The target is a MobA/VirD2-like nuclease domain-containing protein from Alistipes.

Target sequence: MIGKLSKSESLRTVIEYVLKNDHSRLIACEGILVGDYHNEEWLEQMISDFEDQTLLHDPVAKAAGHISLSFHPNDAPQMTDFRMVKIAREYMQCMGIDNTQYVIVRHTNTAHPHLHIVYNRICNDGKLIPDRNERFRNVRFCKALSFKYGLTLGERQK

Starting nanobody, numbered sequentially along the chain: QVQLQESGGGLVQAGGSLRLSCAASGGISRLNEMAWFRQAPGKAREFAAGIVTGDGRTDYEDSVKGRFTISRDNAKNTMYLQMNSLKPEDTAVYYCAAMTFFFVVIARAAEFYNYWGKGTQVTVSS

Folding the sequences together gives this model.
Amino acid sequence: MIGKLSKSESLRTVIEYVLKNDHSRLIACEGILVGDYHNEEWLEQMISDFEDQTLLHDPVAKAAGHISLSFHPNDAPQMTDFRMVKIAREYMQCMGIDNTQYVIVRHTNTAHPHLHIVYNRICNDGKLIPDRNERFRNVRFCKALSFKYGLTLGERQK
Amino acid sequence: QVQLQESGGGLVQAGGSLRLSCAASGGISRLNEMAWFRQAPGKAREFAAGIVTGDGRTDYEDSVKGRFTISRDNAKNTMYLQMNSLKPEDTAVYYCAAMTFFFVVIARAAEFYNYWGKGTQVTVSS
């Protein structure tokens, strides 16, 4: 399992990248109303819900968190929506992403099973999720979760 | 914190109707699923009906299907359970439950629900 991390100043930009396409499927959400996000009204409601929560904190440069988790093609038979959501939630817990809004979206456009997490760095209580050493923590926890779930290791992803 | 308050319970004759209400207040988290559970004396809490708050999808336990209707007024942040053709076996404490998480289908197991009301008694006399 390989994790890629980014942050953005625009929740709209990240949400549109992740969901406004023909290869995405919303598989879970937290603190965000579920609906037909292919419908513009529902997508706008999702964006509004995320943006409203950022108002609980003084302005920050990059309130939008974005994570891509990619799995080896050999793991595809075990990568059900349930397993992907379970791994993604455990990953977030390990990374200290807690008590906040997020969506988990499966993409089907490559041979590598992968998901995207969009999360609010401004928590439900208005605190900012810190990003200190997150690249190191990402490598550590991706390795640990790969062992825990018996995921394929040691191959480079293309 | 999210708080749930049930109302509308009481005593009714078999074949009668009741409407339960659950008002949600407090907290800033969106509630994605709301449900009614019921508990008869000496039994575990059992799923009765659930609703996805965003798109209105519903699910019913087989014994209440066709007799009970779950609905939600999003403007009032209130869930309802319309109970028709009531039977003595519907006698229970009815609990409102809610959760901020959504995954694929309506959760029927009580352990998935984060928030609970105190319950309202429904008694159906023969």
């Amino acid at each position: 399992m390989i994790g890629k991390l980014s942050k953005s100043e625009s929740l709209r930009t990240v949400i549109e990248y992740v969901l406004k396409n023909d290869h995405s499927r919303l598989i879970a959400c937290e603190g965000i109303l579920v609906g037909d996000y292919h419908n513009e009204e529902w997508l706008e409601q999702m964006i509004s819900d995320f943006e409203d929560q950022t108002l609980l904190h003084d302005p920050v440069a990059k309130a939008a968190g974005h994570i891509s988790l990619s799995f080896h093609p050999n793991d595809a038979p075990q990568m059900t929506d349930f397993r992907m959501v379970k791994i993604a939630r455990e990953y977030m817990q390990c990374m200290g992403i807690d008590n906040t809004q997020y969506v988990i979206v499966r993409h089907t456009n490559t041979a590598h099973p992968h998901l995207h997490i969009v999360y609010n760095r401004i928590c439900n209580d208005g605190k900012l999720i810190p990003d200190r050493n997150e690249r190191f923590r990402n490598v550590r926890f991706c390795k640990a979760l790969s062992f825990k779930y018996g995921l394929t290791l040691g191959e480079r992803q293309k | 914190q999210v708080q749930l308050q049930e109302s509308g319970g009481g005593l009714v004759q078999a074949g009668g109707s009741l409407r339960l209400s659950c008002a949600a207040s407090g907290g800033i988290s969106r509630l994605n699923e709301m449900a009614w559970f019921r508990q008869a004396p000496g039994k575990a809490r059992e799923f009765a009906a659930g609703i996805v708050t965003g798109d209105g999808r519903t699910d019913y336990e087989d014994s209440v299907k066709g007799r009970f209707t779950i609905s939600r007024d999003n403007a009032k942040n209130t869930m309802y359970l319309q109970m028709n053709s009531l039977k003595p076996e519907d006698t229970a404490v009815y609990y409102c439950a809610a959760m901020t998480f959504f995954f694929v289908v309506i959760a029927r197991a009580a352990e998935f629900y984060n928030y609970w009301g105190k319950g309202t008694q429904v008694t159906v006399s023969s």

All structures and effects on binding described here come from computation rather than measurement.

The first mutant, I28V/T100F/F101S, is predicted to bind more weakly than its parent, the starting design. In the parent, CDR1 residue I28 rests against target L56 and N124. In CDR3, T100 hydrogen-bonds to target E30, and F101 sits among target A28, C29, E30, R89 and Y102. The mutant cannot be placed reliably on the target. Serine probably leaves the F101 site unfilled, and phenylalanine lacks the threonine hydroxyl, but the individual effects cannot be separated.

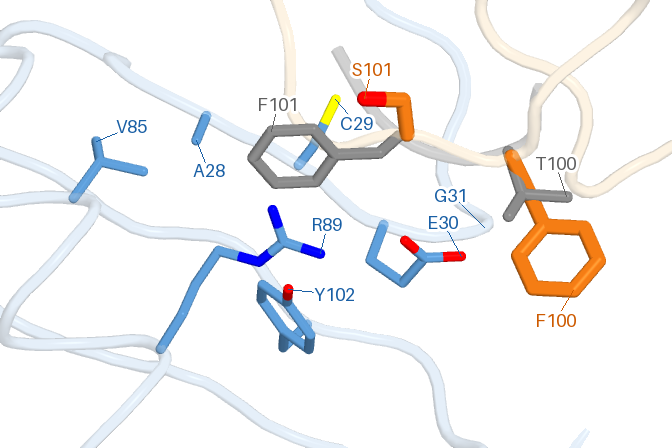
F101S and T100F laid onto the parent's pose, with old side chains gray, new ones orange, and target residues, including E30, R89 and Y102, blue. These views use one predicted model apiece and draw its polar contacts as dashes; the text goes by what most predictions agree on, which may be fewer bonds.

S29N/G54D/F103Y is expected to reduce affinity. Binder S29 and G54 only graze the target, whereas F103 lies against target D81, F82 and V85. Tyrosine may bring a poorly accommodated hydroxyl into that patch, and aspartate adds charge near hydrophobic target L33, V34 and W42. Without a dependable model of the mutant complex, both explanations are tentative.

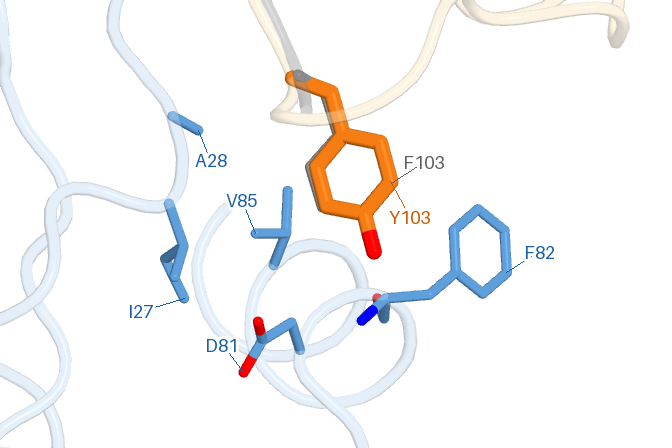
F103Y with target I27, A28, D81, F82 and V85.

With F102I alone, the modelled interaction gets weaker. Parent F102 forms a backbone-to-backbone hydrogen bond with target C29 and contacts target V34, while the mutant has no well-defined binding mode. Isoleucine is also hydrophobic, so the result suggests that the reach or flat shape of the ring matters.

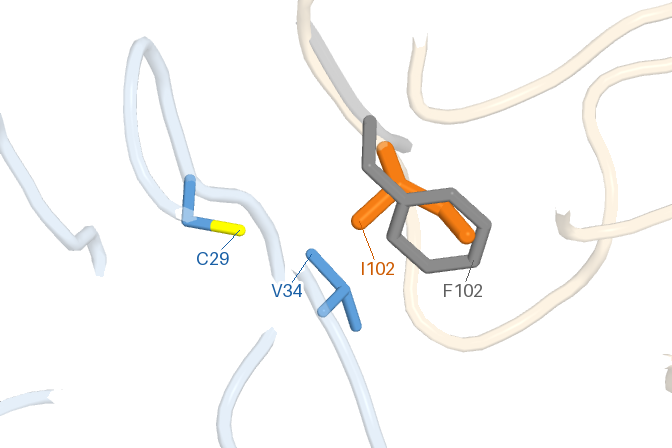
F102I beside target C29 and V34.

N32D/F102W/F103L leaves predicted affinity about the same and is not carried forward. Binder N32 hydrogen-bonds to the backbone of target I32 and V34, but D32 makes no persistent contact. W102 preserves the contacts of F102 and extends across target L26, I27 and A28, while L103 retains target F82 and V85 but loses D81. The nanobody shifts, so that its V104 pairs with the backbone of target I27 and its R30 gives up a salt bridge to target D49. Gains and losses may cancel.

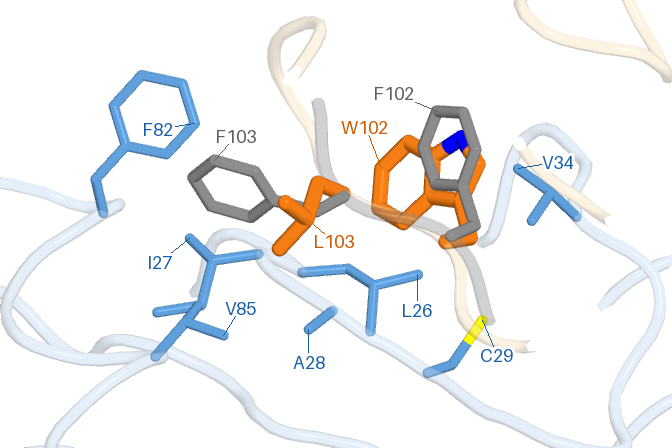
F102W and F103L with target L26 to C29, V34, F82 and V85.

T100V gives a predicted loss of affinity. Parent T100 hydrogen-bonds to target E30 and, through its backbone, to target G31; no reliable pose emerges for the mutant. Valine has nearly the shape of threonine but carries a methyl in place of the hydroxyl, which points to the polar contact with target E30 as the important feature.

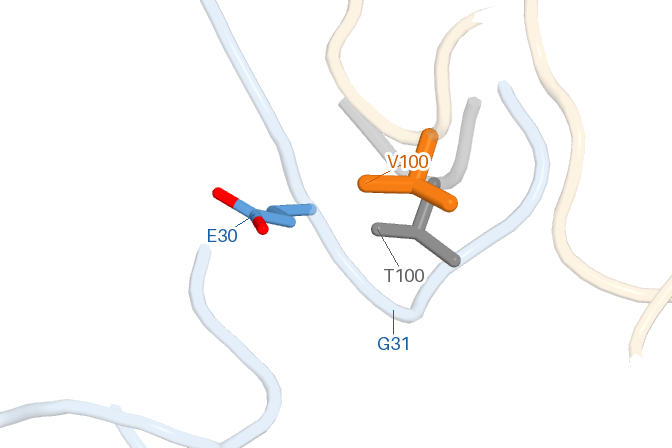
T100V next to target E30 and G31.

The N32Q mutant is predicted to bind more weakly, and its position on the target is uncertain. Glutamine keeps the amide with which asparagine can engage the backbone of target I32 and V34, but holds it one methylene farther out. Backbone partners have little freedom to adjust, so the longer side chain may fit poorly.

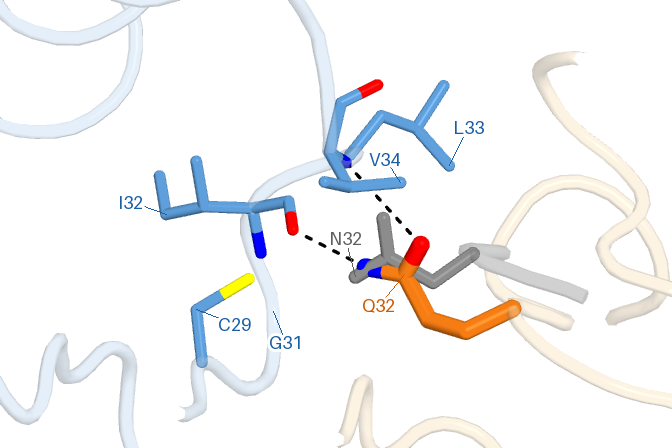
N32Q with target C29 and G31 to V34.

F102K is expected to reduce affinity. The ring that covers target V34 gives way to a flexible, charged chain, and the complex can no longer be modelled with confidence. Together with the isoleucine and tryptophan mutants, this suggests that binder position 102 prefers a broad aromatic surface.

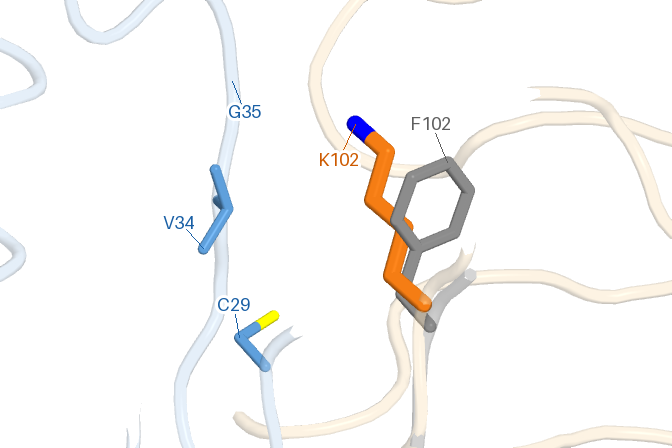
F102K near target C29, V34 and G35.

R30K has essentially no effect on predicted binding, and the parent is kept. Lysine maintains the salt bridge to target D49 and the packing against target G31 and L33, losing only the contact with I32. The guanidinium group of arginine therefore appears dispensable.

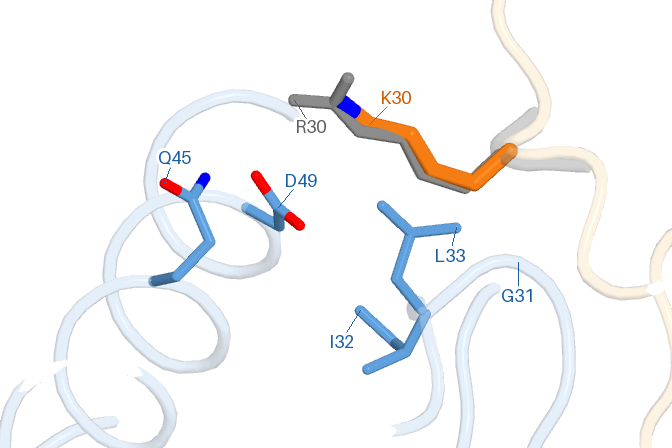
R30K with target G31, I32, L33, Q45 and D49.

For G54Y/T100S/F103K, the modelled interaction gets weaker, and no convincing complex is obtained. Lysine could in principle pair with target D81, but it is a poor substitute for the F103 ring against target F82 and V85. Serine keeps the hydroxyl of binder T100 without its methyl, and tyrosine adds bulk to CDR2. Any of these could contribute.

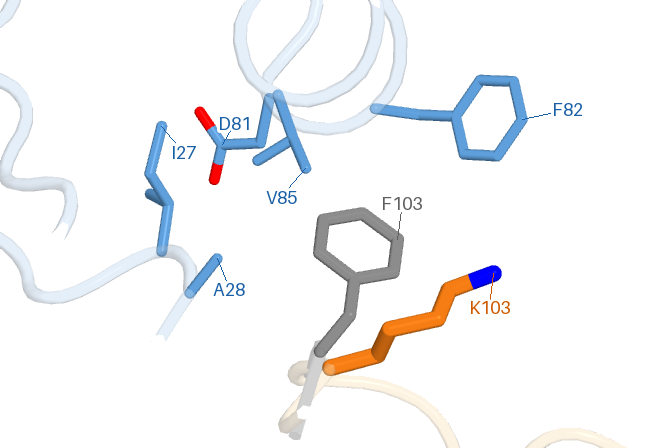
F103K with target I27, A28, D81, F82 and V85.

N32Q/F101P/V105R brings a predicted loss, with the binding mode unresolved. N32Q is already unfavorable alone. Proline also removes the F101 ring from beside target R89 and Y102 and constrains the CDR3 backbone where it runs along a target strand. Parent V105 has no lasting target contact, and the effect of arginine there is unknown.

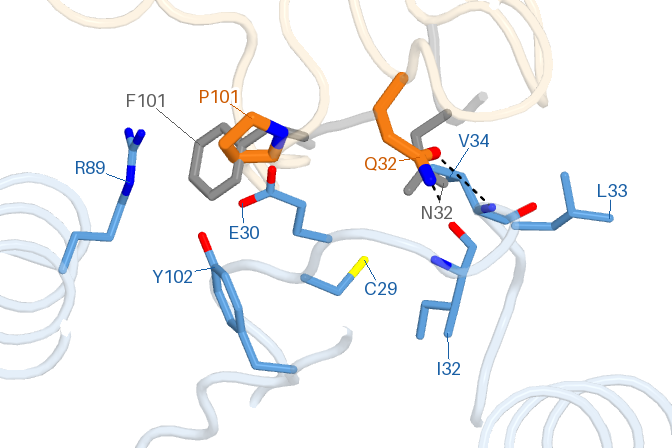
F101P and N32Q with target C29, E30, I32 to V34, R89 and Y102.

R30N/T100R/F101K is predicted to bind more weakly. It replaces the side chains that form the salt bridge to target D49, the hydrogen bond to target E30 and the aromatic packing against target R89 and Y102. The new positive charges apparently do not compensate, despite the nearby acidic E30, although the pose is too uncertain to show where they go.

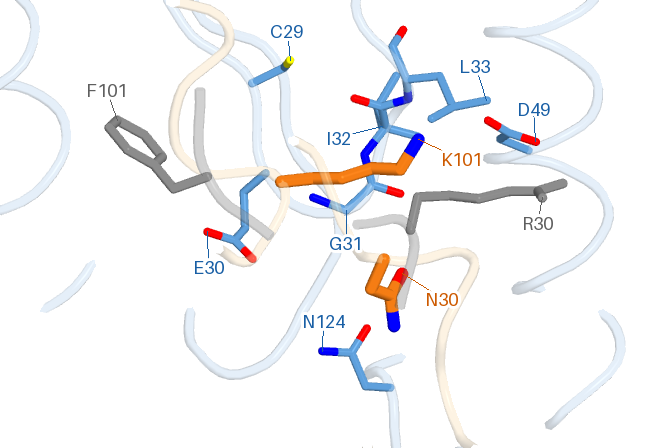
F101K and R30N laid onto the parent's pose, with target C29 to L33, D49 and N124.

V105N is expected to enhance affinity, and this mutant becomes the parent. Neither valine nor asparagine at this CDR3 position touches the target consistently, so the contacts do not explain the result. A polar residue may suit an exposed part of the loop or favor its bound conformation.

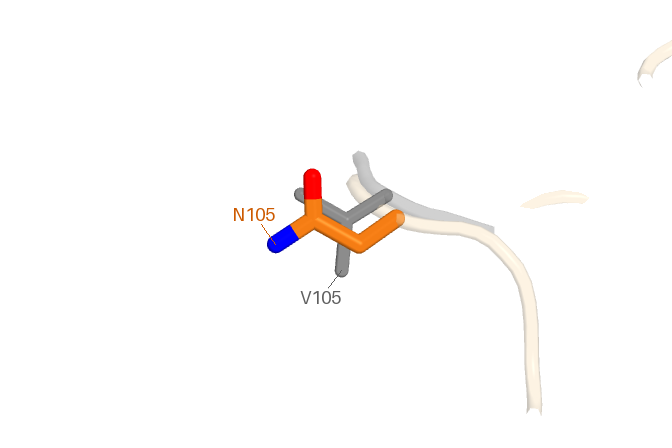
V105N, with no target residue close enough to be drawn.

D55S is neutral for predicted affinity relative to the new parent and is not retained. Binder D55, in CDR2, only brushes target V34, and serine makes no steady contact. Elsewhere, binder R30 trades packing against target L33 for a hydrogen bond to target Q53, and binder V104 meets target D81, with no evident net benefit.

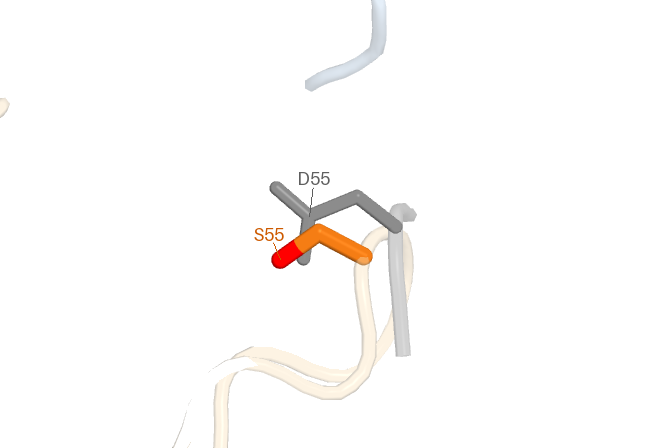
D55S, with no target residue within drawing range.

M99S/R108E/A110G produces a large predicted gain and becomes the parent, with V105N retained. None of the three original CDR3 residues contacts the target persistently, and among the replacements only E108 reaches it, lightly, at F82. The contacts change mainly elsewhere. Binder F102 gains target A28, binder V104 gains target D81, and binder R30 hydrogen-bonds to target N124 while losing L33 and the D49 salt bridge. Smaller side chains may let the loop settle better, and the charge reversal may suit a target helix bearing K86 and R89. No single mutation can be credited.

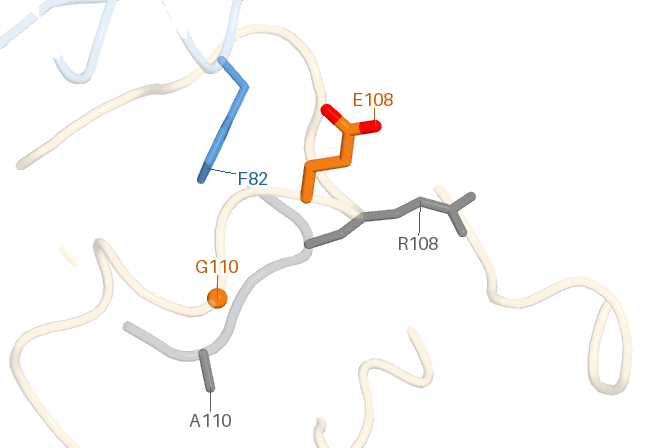
R108E and A110G near target F82, with the previous binder laid onto the new pose.

With L31M/R57N/F103H, the modelled interaction gets much weaker. Binder M31 skims target L33 just as leucine does, and N57 loses a marginal contact with target V34. H103 still meets target F82 and V85 but no longer D81. Binder R30 and F101 also lose their contacts with target N124 and C29, respectively, although binder E108 packs more closely against target F82. A smaller, more polar ring on a largely hydrophobic patch is a plausible cause, but F103H is not tested alone.

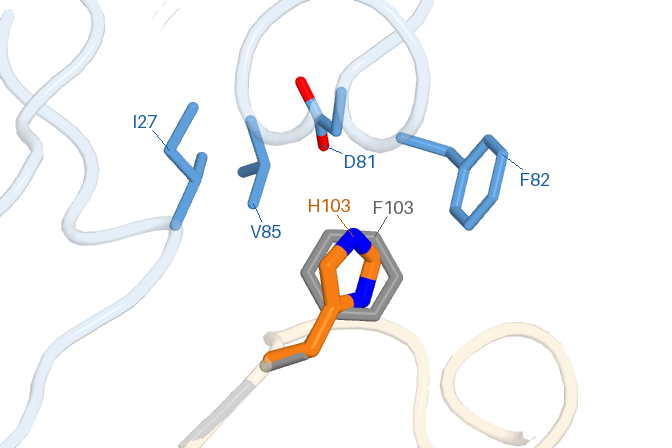
F103H with target I27, D81, F82 and V85.

T53Q/F102V/E108L is expected to reduce affinity sharply. Binder Q53 makes fuller contact with target L33, but V102, while keeping the backbone bond to target C29, no longer reaches A28. L108 loses the light contact with target F82, and binder V104, E111 and F112 lose their packing against target D81, K86 and V85, respectively. CDR3 thus seems to loosen along the target helix. The result agrees with F102I, another β-branched replacement, though removing the charge at 108 may also matter.

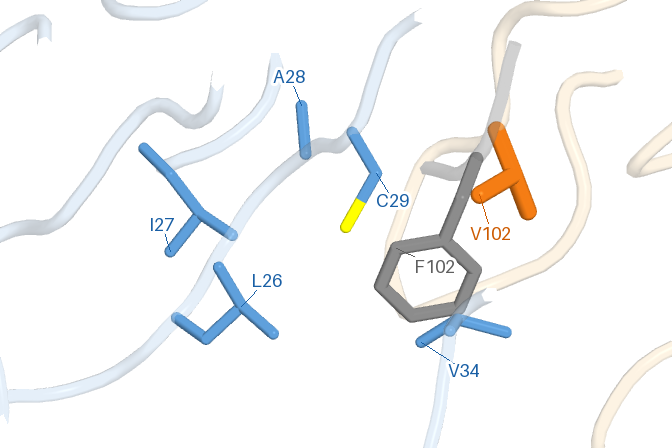
F102V with target L26 to C29 and V34.

R30Q/T53K/D55L is predicted to bind about as tightly as the parent, which is kept. Binder Q30 lacks the hydrogen bonds of R30 to target Q53 and N124, K53 remains at the fringe of target L33, and L55 settles against target V34 and G35. The added packing may offset the lost bonds, or those bonds may contribute little.

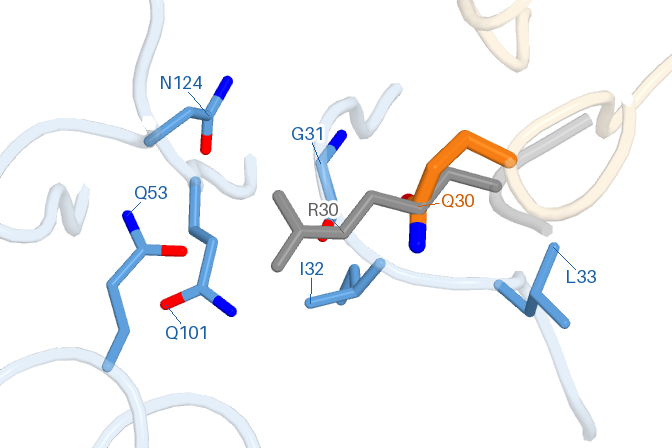
R30Q with target G31 to L33, Q53, Q101 and N124.

G54L leaves the modelled interaction largely unchanged and is not adopted. Glycine lies just within reach of target V34, whereas leucine contacts both L33 and V34. The extra hydrophobic contact may be too peripheral to help, or may be balanced by the loss of glycine's backbone freedom.

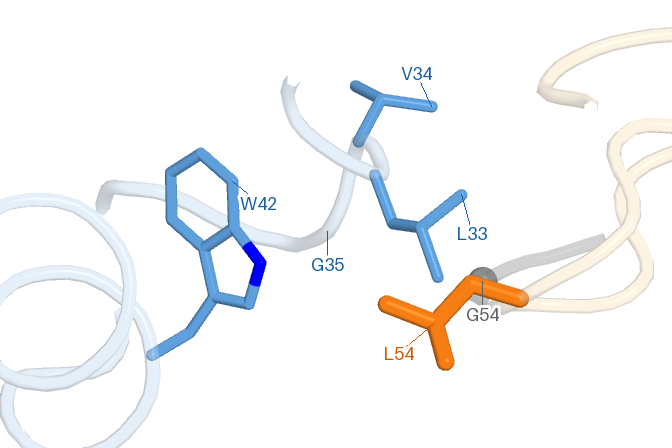
G54L with target L33, V34, G35 and W42.

The best design overall is M99S/V105N/R108E/A110G, which is predicted to bind far more tightly than the starting nanobody and has a confidently modelled interface.

Final sequence: QVQLQESGGGLVQAGGSLRLSCAASGGISRLNEMAWFRQAPGKAREFAAGIVTGDGRTDYEDSVKGRFTISRDNAKNTMYLQMNSLKPEDTAVYYCAASTFFFVNIAEAGEFYNYWGKGTQVTVSS

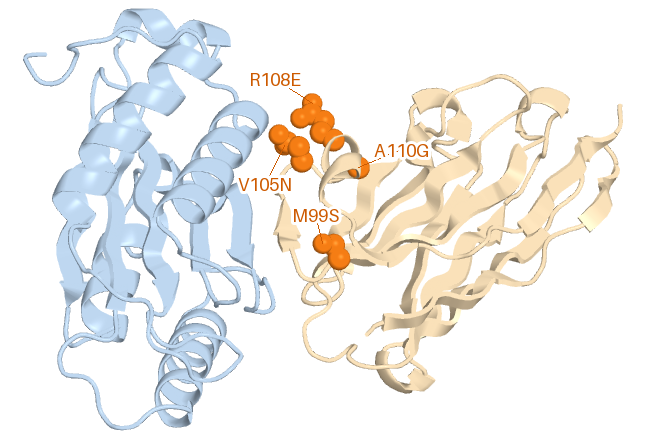
The final complex, with the target pale blue, the binder pale orange and side chains that differ from the start shown as orange spheres.

For this target, the predictions favor a CDR3 that pairs with the I27 to E30 strand through the backbones of binder F102 and V104 and also covers the neighboring helix. Single mutations support threonine at 100, hydrogen-bonded to target E30, and an aromatic ring at 102, against target A28, C29 and V34. Combined mutations suggest, less directly, keeping phenylalanine at 101, between the strand and target V85, R89 and Y102, and a nonpolar residue at 103, where leucine is tolerated in one combination. In the final model, binder F112 adds packing against the helix and E111 forms a salt bridge with target K86, though neither is tested by mutation. In CDR1, the short amide of N32 suits the backbone of target I32 and V34.

The predictions disfavor lengthening binder residue 32, removing the hydroxyl at 100, placing β-branched or positively charged residues at 102 and, probably, making 101 or 103 polar. Position 30 accepts lysine and, in one combination, glutamine, while extra hydrophobic contact from CDR2 brings no clear benefit. The predicted gains come from leaving the central contact residues intact and placing smaller, more polar or acidic residues at CDR3 positions that have little direct contact with the target.